Student: The target is a putative type III secretion system chaperone from Ichthyocystis: MDDVVVQWFEEEKRQLDELSASVELTDDAVEVLYSIALNFWENKQFQKAADTYALVFMARPHNPKYLDAMARCRYDMGDYEKAVVLYSYAGTSGGDPATFLLRAAQCYLMMGHVDRAYSMIKYVVEGAKVDPSFVPKDVLPQAIAILKLLDVEREKLLSAKNKSSSAGIKKDRKK

The starting design is a 63-residue minibinder: MSVIEQVILLLLKLKKLLKKINKKGLKNFTQENMDEFFEENEEDFEKIEKSGGVSNIVEYILS

Structure prediction before any mutation:
Amino acid sequence: MDDVVVQWFEEEKRQLDELSASVELTDDAVEVLYSIALNFWENKQFQKAADTYALVFMARPHNPKYLDAMARCRYDMGDYEKAVVLYSYAGTSGGDPATFLLRAAQCYLMMGHVDRAYSMIKYVVEGAKVDPSFVPKDVLPQAIAILKLLDVEREKLLSAKNKSSSAGIKKDRKK
Amino acid sequence: MSVIEQVILLLLKLKKLLKKINKKGLKNFTQENMDEFFEENEEDFEKIEKSGGVSNIVEYILS
């Protein structure tokens, strides 16, 4: 990767940090806005929650707690592609990588990207086998349960594919 | 106007409201105040959503 490209990317993050800092909102004020957004979300007023979270984001753009809440809101709105972006950023902004990888994979499932989701969840589960501390104790059972369901679906697809392939092979031999 | 500029401008407007209410304590800022803020700035919030919202800013940073 070119140093110029890396410097440019870091400059954009620096500009965002400068803008958010220039507003000078206290942590308490941001937490009040966060609480209001959560209340909108809990009452299923997802657009109002999302609009409030946009303000929370601009005040604290790298906070994984706020990014997670924003992503959950987008998930509930059916905006799974937007949710993936926010979960991914949460995982790279100091959030737990395995938790947010699992959350992003669930979004890919809802979008029908089953192979990608399978690979991501398998990575989480296999990582826990190598290093049990890689995955939080409350996350691992969720990942295993989803992977188990996906394994059943893959077995169904493989079984149907093998039957179709076997039938084709028999016809080719007769001809 | 970029999505970042639009959100910053809204946040600065909200900061003025928070300062006004904060003289009486932060717990006096309510969901009703936020609903009034949405009504007063409805067009600006709609523009932000139509342009992809905060996710678009994050996607740009990640790209």

Where do they meet?

Tutor: Binder helix 1 lies on a hydrophobic surface that includes target L19, V23, L25, L55 and M58. Helix 2 runs from target I36 and F40 to a charged region around K48, D51, R74 and K82, and helix 3 covers target F57, V85 and Y89. All the structures here, and every gain, loss or tie, are computed rather than measured.

Student: Does I4R+F38P make the binder stick better?

Tutor: No, predicted binding is far worse. Binder I4 only grazes target L19 and M58, but F38 rests against target F40, K48, D51 and T52. Proline removes that ring and probably distorts helix 2, though the mutant cannot be placed reliably enough to tell. The starting design remains the incumbent.

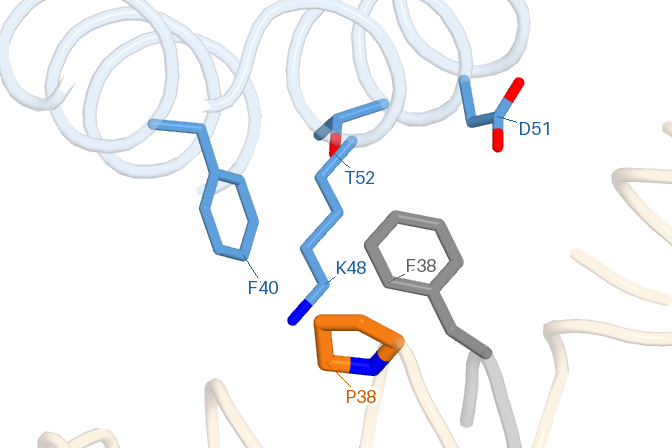
F38P, overlaid on the earlier pose, with the old side chain gray, the new one orange, and target F40, K48, D51 and T52 blue. In every panel, a dashed line is a polar contact in that particular model; the text counts only contacts that most of the models share.

Student: Does F29Y+F37N improve or worsen binding?

Tutor: It greatly worsens predicted binding. Binder F29, in a loop, touches target I36, while F37 in helix 2 brushes target L55. This mutant also has no dependable pose. Such modest contacts explain little, so these rings may matter for the binder's own fold.

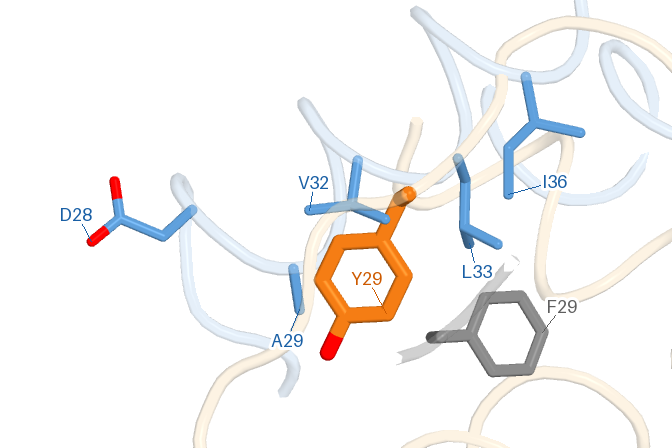
F29Y, overlaid on the earlier pose, near target V32, L33 and I36.

Student: Is I4L+V54N a downgrade?

Tutor: No, a predicted upgrade, and it becomes the incumbent. In helix 1, L4 settles against target Q15, L19 and M58, where isoleucine hardly reaches. In helix 3, N54 gives up valine's contacts with target A54, F57 and M70. Leucine's better fit may outweigh that loss, but the binder also shifts, and neither edit is tested alone.

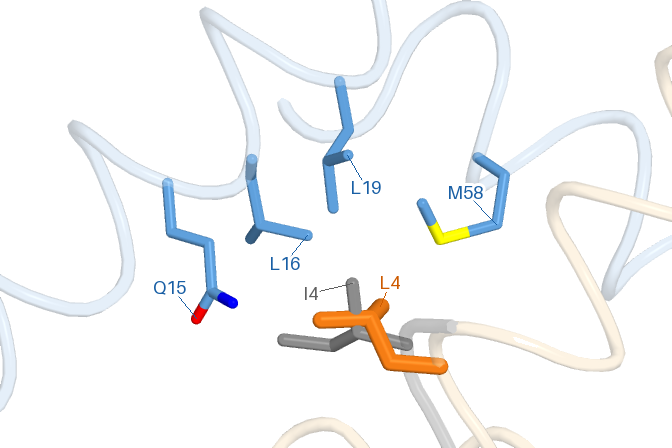
I4L beside target Q15, L16, L19 and M58.

Student: True or false: I8K+K13I boosts affinity.

Tutor: True, predicted affinity goes up, and both helix 1 edits join the incumbent. I8 lies against target L19 and M58, whereas K8 only skims the surface. K13 has no lasting contact, whereas I13 reaches target L55. The pose moves, bringing binder L10 onto target L55 and M58. Swapping the charged and hydrophobic positions plausibly presents a better face to this greasy patch.

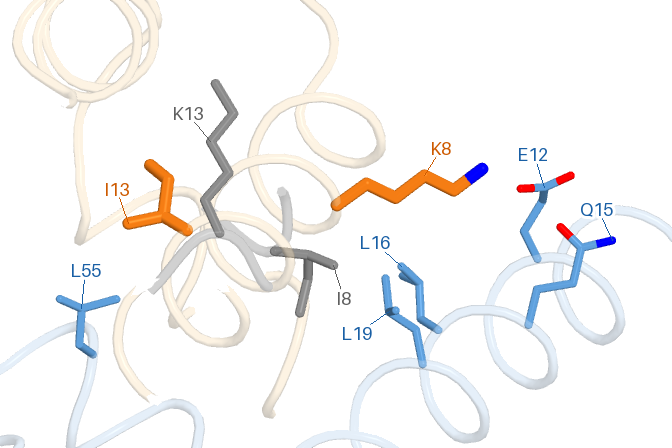
I8K+K13I near target E12, Q15, L16, L19 and L55, with the old binder overlaid on the new pose.

Student: Does K8Y+E49Q tighten the binder's hold?

Tutor: No, it makes computed binding much worse. Y8 gains packing against target L16 and L19. In helix 2, however, E49 forms salt bridges with target R74 and K82 and a hydrogen bond with Q47, and neutral Q49 merely touches target Q47. Losing the charge is a likely cause.

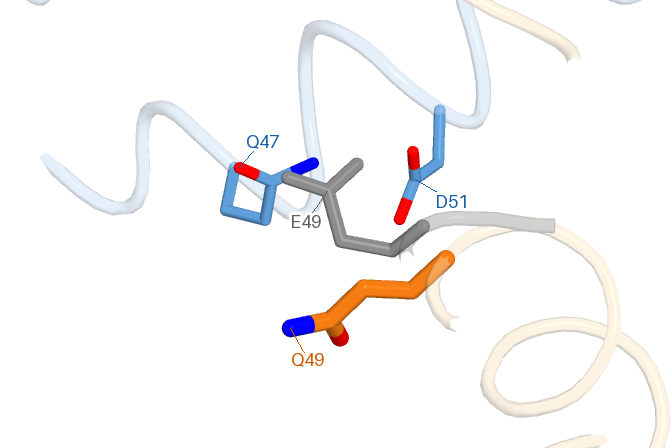
E49Q near target Q47 and D51, with the old binder overlaid on the new pose.

Student: Does Q31W+F38K help or hurt?

Tutor: Neither; the prediction looks neutral, so the incumbent stays. In helix 2, W31 keeps target I36 and trades F40 for N39. K38 loses the ring's contact with target F40 but forms a salt bridge with target D51, which may compensate.

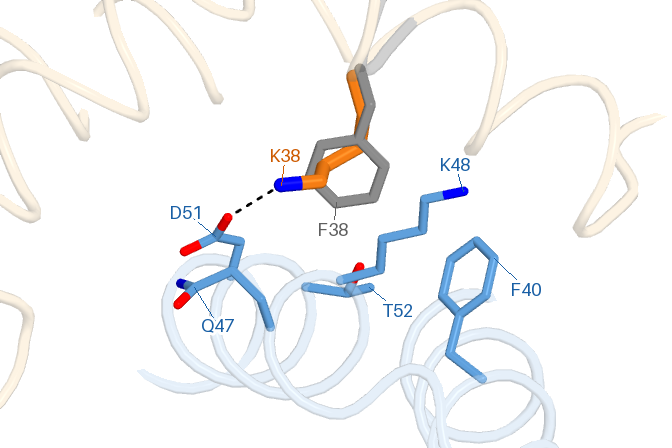
F38K among target F40, K48 and D51.

Student: Should L14Y+F38L count as a step down?

Tutor: No, it is modelled as essentially a lateral move. In helix 1, L14 touches target V23, L25 and L55. Tyrosine instead meets target L25, M58 and A59 and hydrogen-bonds to the L25 backbone. Binder L38 retains target F40 and K48, so contacts seem mostly to be exchanged.

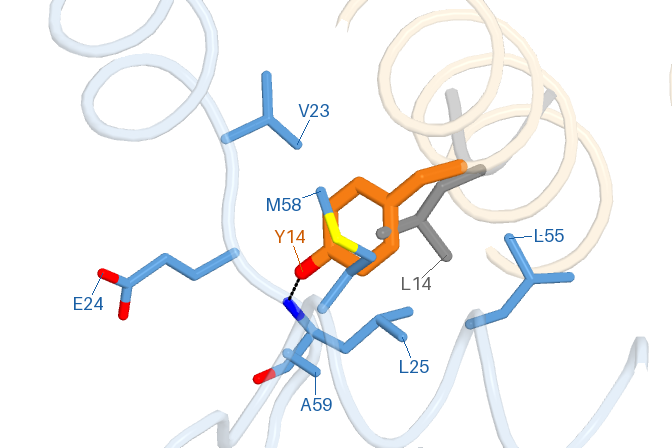
L14Y beside target V23, L25, L55, M58 and A59.

Student: True or false: M34V+D35N raises affinity.

Tutor: False; expected affinity stays level. In helix 2, V34 keeps methionine's contacts with target I36 and F40, though not T52. N35 replaces the salt bridge to target K48 with a hydrogen bond, suggesting that this charge is dispensable.

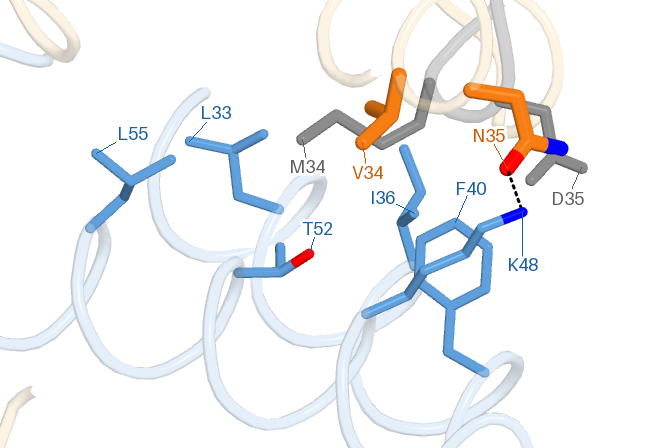
M34V+D35N facing target I36, F40, K48 and T52.

Student: Does the binder stick better with L18F+D35P?

Tutor: No, it is predicted to bind far worse. In helix 1, L18 touches only target L25, while F18 spreads across the surrounding hydrophobic patch. P35 loses the salt bridge to target K48, and proline lacks the backbone hydrogen a helix uses. Either helix strain or crowding by the new ring could be responsible.

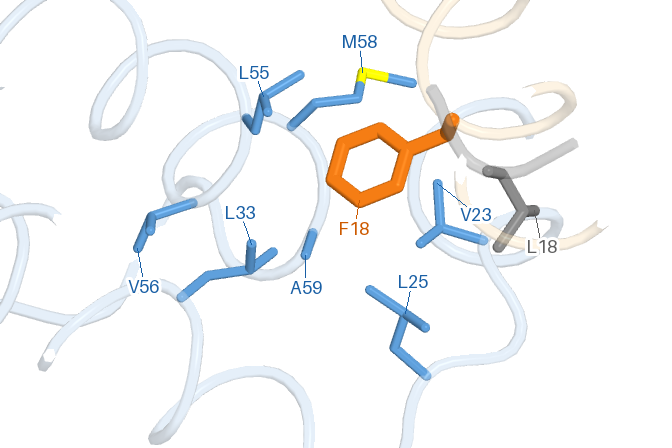
L18F near target V23, L25, L33, L55 and M58, with the old binder overlaid on the new pose.

Student: Which way does L10N+M34Y move binding?

Tutor: Sharply down, by the prediction. In helix 1, polar N10 lets go of target L55 and M58, and the binder shifts. Y34 keeps methionine's partners, adding target L55 and a hydrogen bond to T52. The lost hydrophobic contact may be the larger problem, though this pair cannot establish that.

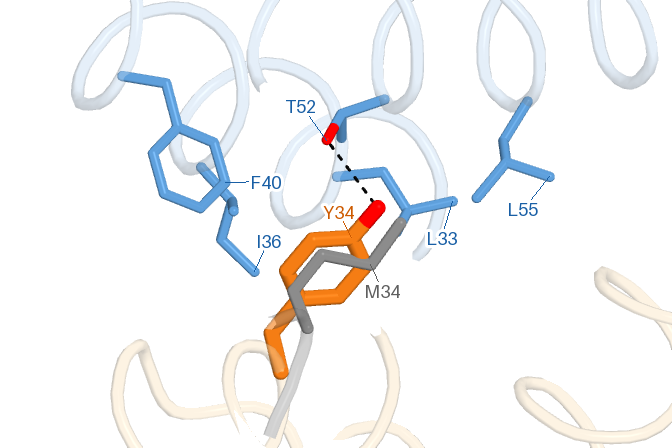
M34Y among target I36, F40, T52 and L55.

Student: Is K15S+E49G a downgrade from the incumbent?

Tutor: Yes, a large predicted downgrade. S15 in helix 1 still touches target V23, as lysine does. G49 loses the links to target Q47, R74 and K82, and the pose changes. Glycine may also loosen the helix, but both mutants lacking E49 fare badly, which points to its carboxylate.

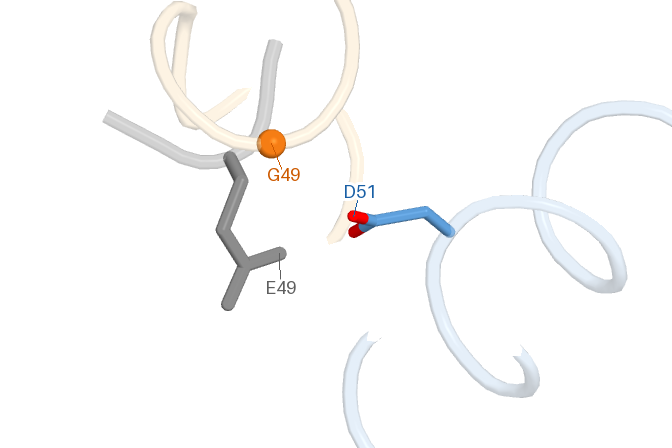
E49G near target D51, with the old binder overlaid on the new pose.

Student: True or false: L4F+M34A increases affinity.

Tutor: False; computed affinity falls steeply. Binder L4 now touches target E12, and F4 adds Q15 and L16. A34 keeps target I36 and picks up N39, but loses F40 and T52. Alanine is perhaps too small to cover that surface, although the bulkier F4 may share the blame.

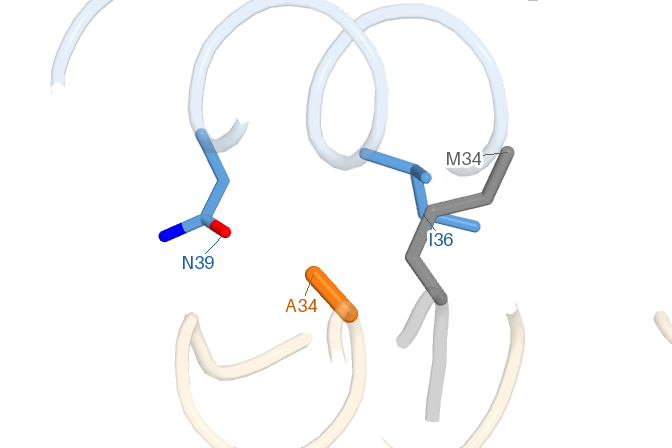
M34A near target I36 and N39, with the old binder overlaid on the new pose.

Student: Does L14W+L62I give a better grip?

Tutor: No, predicted binding is worse. W14 gains target M58 and A59 but leaves L25. At the end of helix 3, L62 touches target F57, P61, L67 and Y89, whereas I62 keeps only F57 and Y89. Tryptophan's bulk or isoleucine's different branching could spoil the fit.

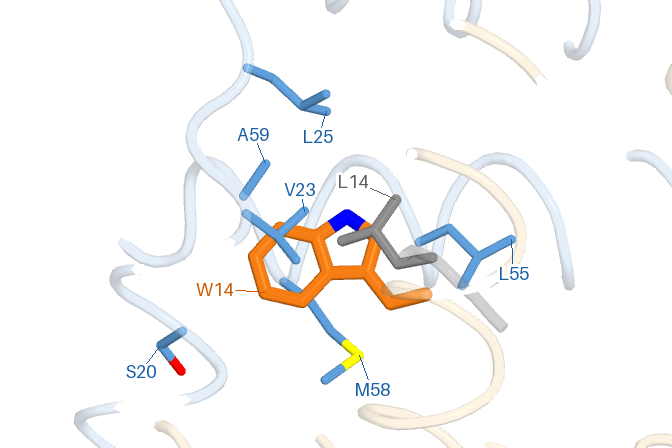
L14W beside target V23, L25, L55, M58 and A59.

Student: Does L10E+E59Q strengthen or weaken binding?

Tutor: Neither; it is predicted to be neutral. E10 loses target L55 but still touches M58, while position 59 in helix 3 moves from target Y89 to V85. Position 10 can therefore be polar, and glutamate's longer chain may preserve packing that asparagine cannot.

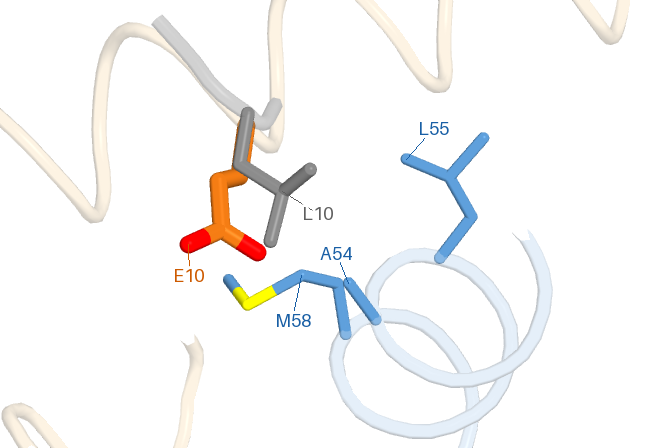
L10E near target A54, L55 and M58.

Student: Is M34Y+F45Y a step backward?

Tutor: No, the modelled move is sideways. Y34 adds target L33 and again hydrogen-bonds to T52. Further along helix 2, Y45 keeps target D51 but loses L55. Since Y34 is tolerated here, suspicion for the earlier L10N+M34Y result leans toward N10.

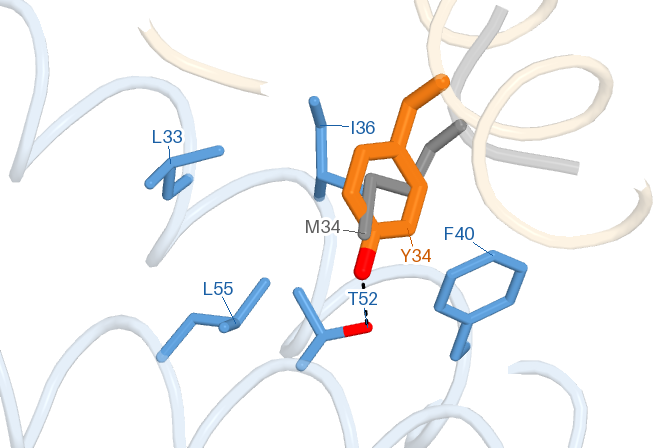
M34Y facing target L33, I36, F40 and T52.

Student: True or false: M34F+D35S improves affinity.

Tutor: False; predicted affinity holds steady. F34 adds target L33 and L55 to methionine's contacts, while S35 loses the bridge to target K48 and scarcely reaches F40. The effects may cancel, or both may be small.

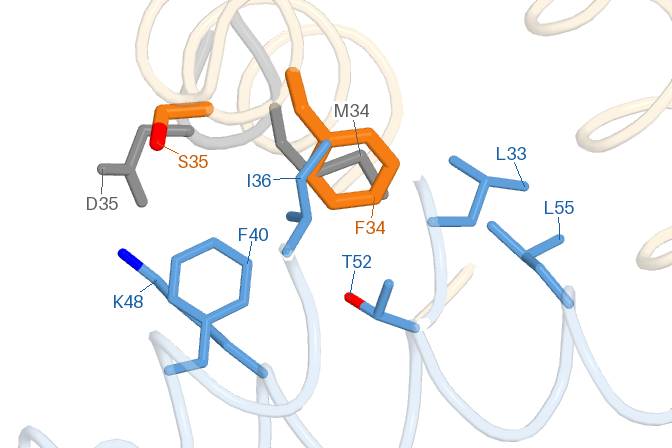
M34F+D35S among target L33, I36, F40, K48 and L55.

Student: Does F38Y+E59L make the binder hold on better?

Tutor: No, it worsens computed binding. Y38 keeps the ring's contacts and adds hydrogen bonds to target T52 and the K48 backbone. L59 touches target Y89, as glutamate does. The local contacts don't explain the decline, but elsewhere binder M34 loses target T52, F45 loses target L55, and E49 loses its hydrogen bond to target Q47.

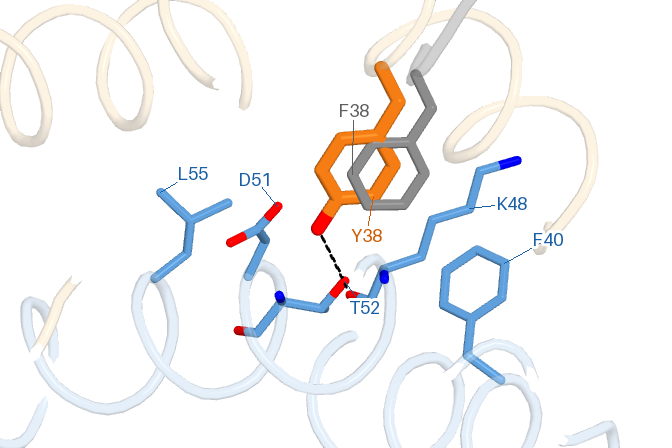
F38Y beside target F40, K48, D51 and T52.

Student: Which design comes out best overall?

Tutor: The incumbent carrying I4L+I8K+K13I+V54N, which has a confidently modelled interface and is predicted to bind far better than the start: MSVLEQVKLLLLILKKLLKKINKKGLKNFTQENMDEFFEENEEDFEKIEKSGGNSNIVEYILS

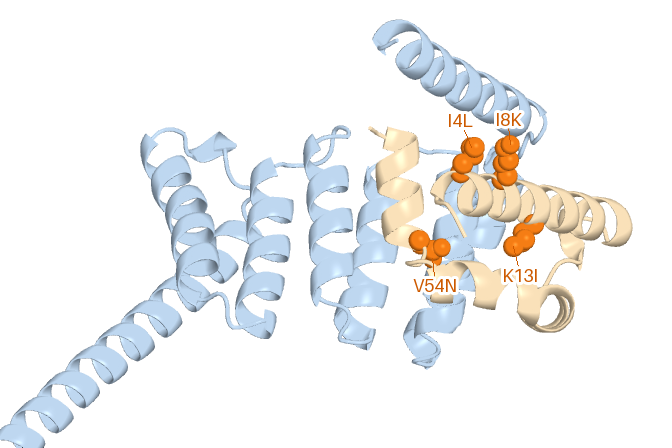
The final complex, with the target pale blue, the binder pale orange, and side chains that differ from the start as orange spheres.

Student: So what does this target want from a binder?

Tutor: The predictions favor an aliphatic face on helix 1, with binder L10, L11, I13 and L14 covering the patch around target V23, L25, L55 and M58, accompanied by L4 and a lysine at the peripheral position 8. On helix 3, they favor hydrophobic V58, I61 and L62 around target F57, while binder N54 ends up hydrogen-bonded to target D51.

On helix 2, they favor glutamate at 49 facing target R74 and K82, despite the nearby target acids D51 and D79. Position 34 appears to need enough hydrophobic bulk to reach target F40, with valine, phenylalanine and tyrosine each replacing methionine in a neutral mutant. Binder position 35 accepts asparagine or serine, and 38 accepts leucine or lysine.

They disfavor proline in helix 2, removing the charge at 49, alanine at 34, asparagine at 10, and replacing binder F29 and F37 with more polar residues. Because the edits come in pairs, each of these is an inference. Larger aromatic rings often add contacts here, yet no mutant introducing one improves predicted binding.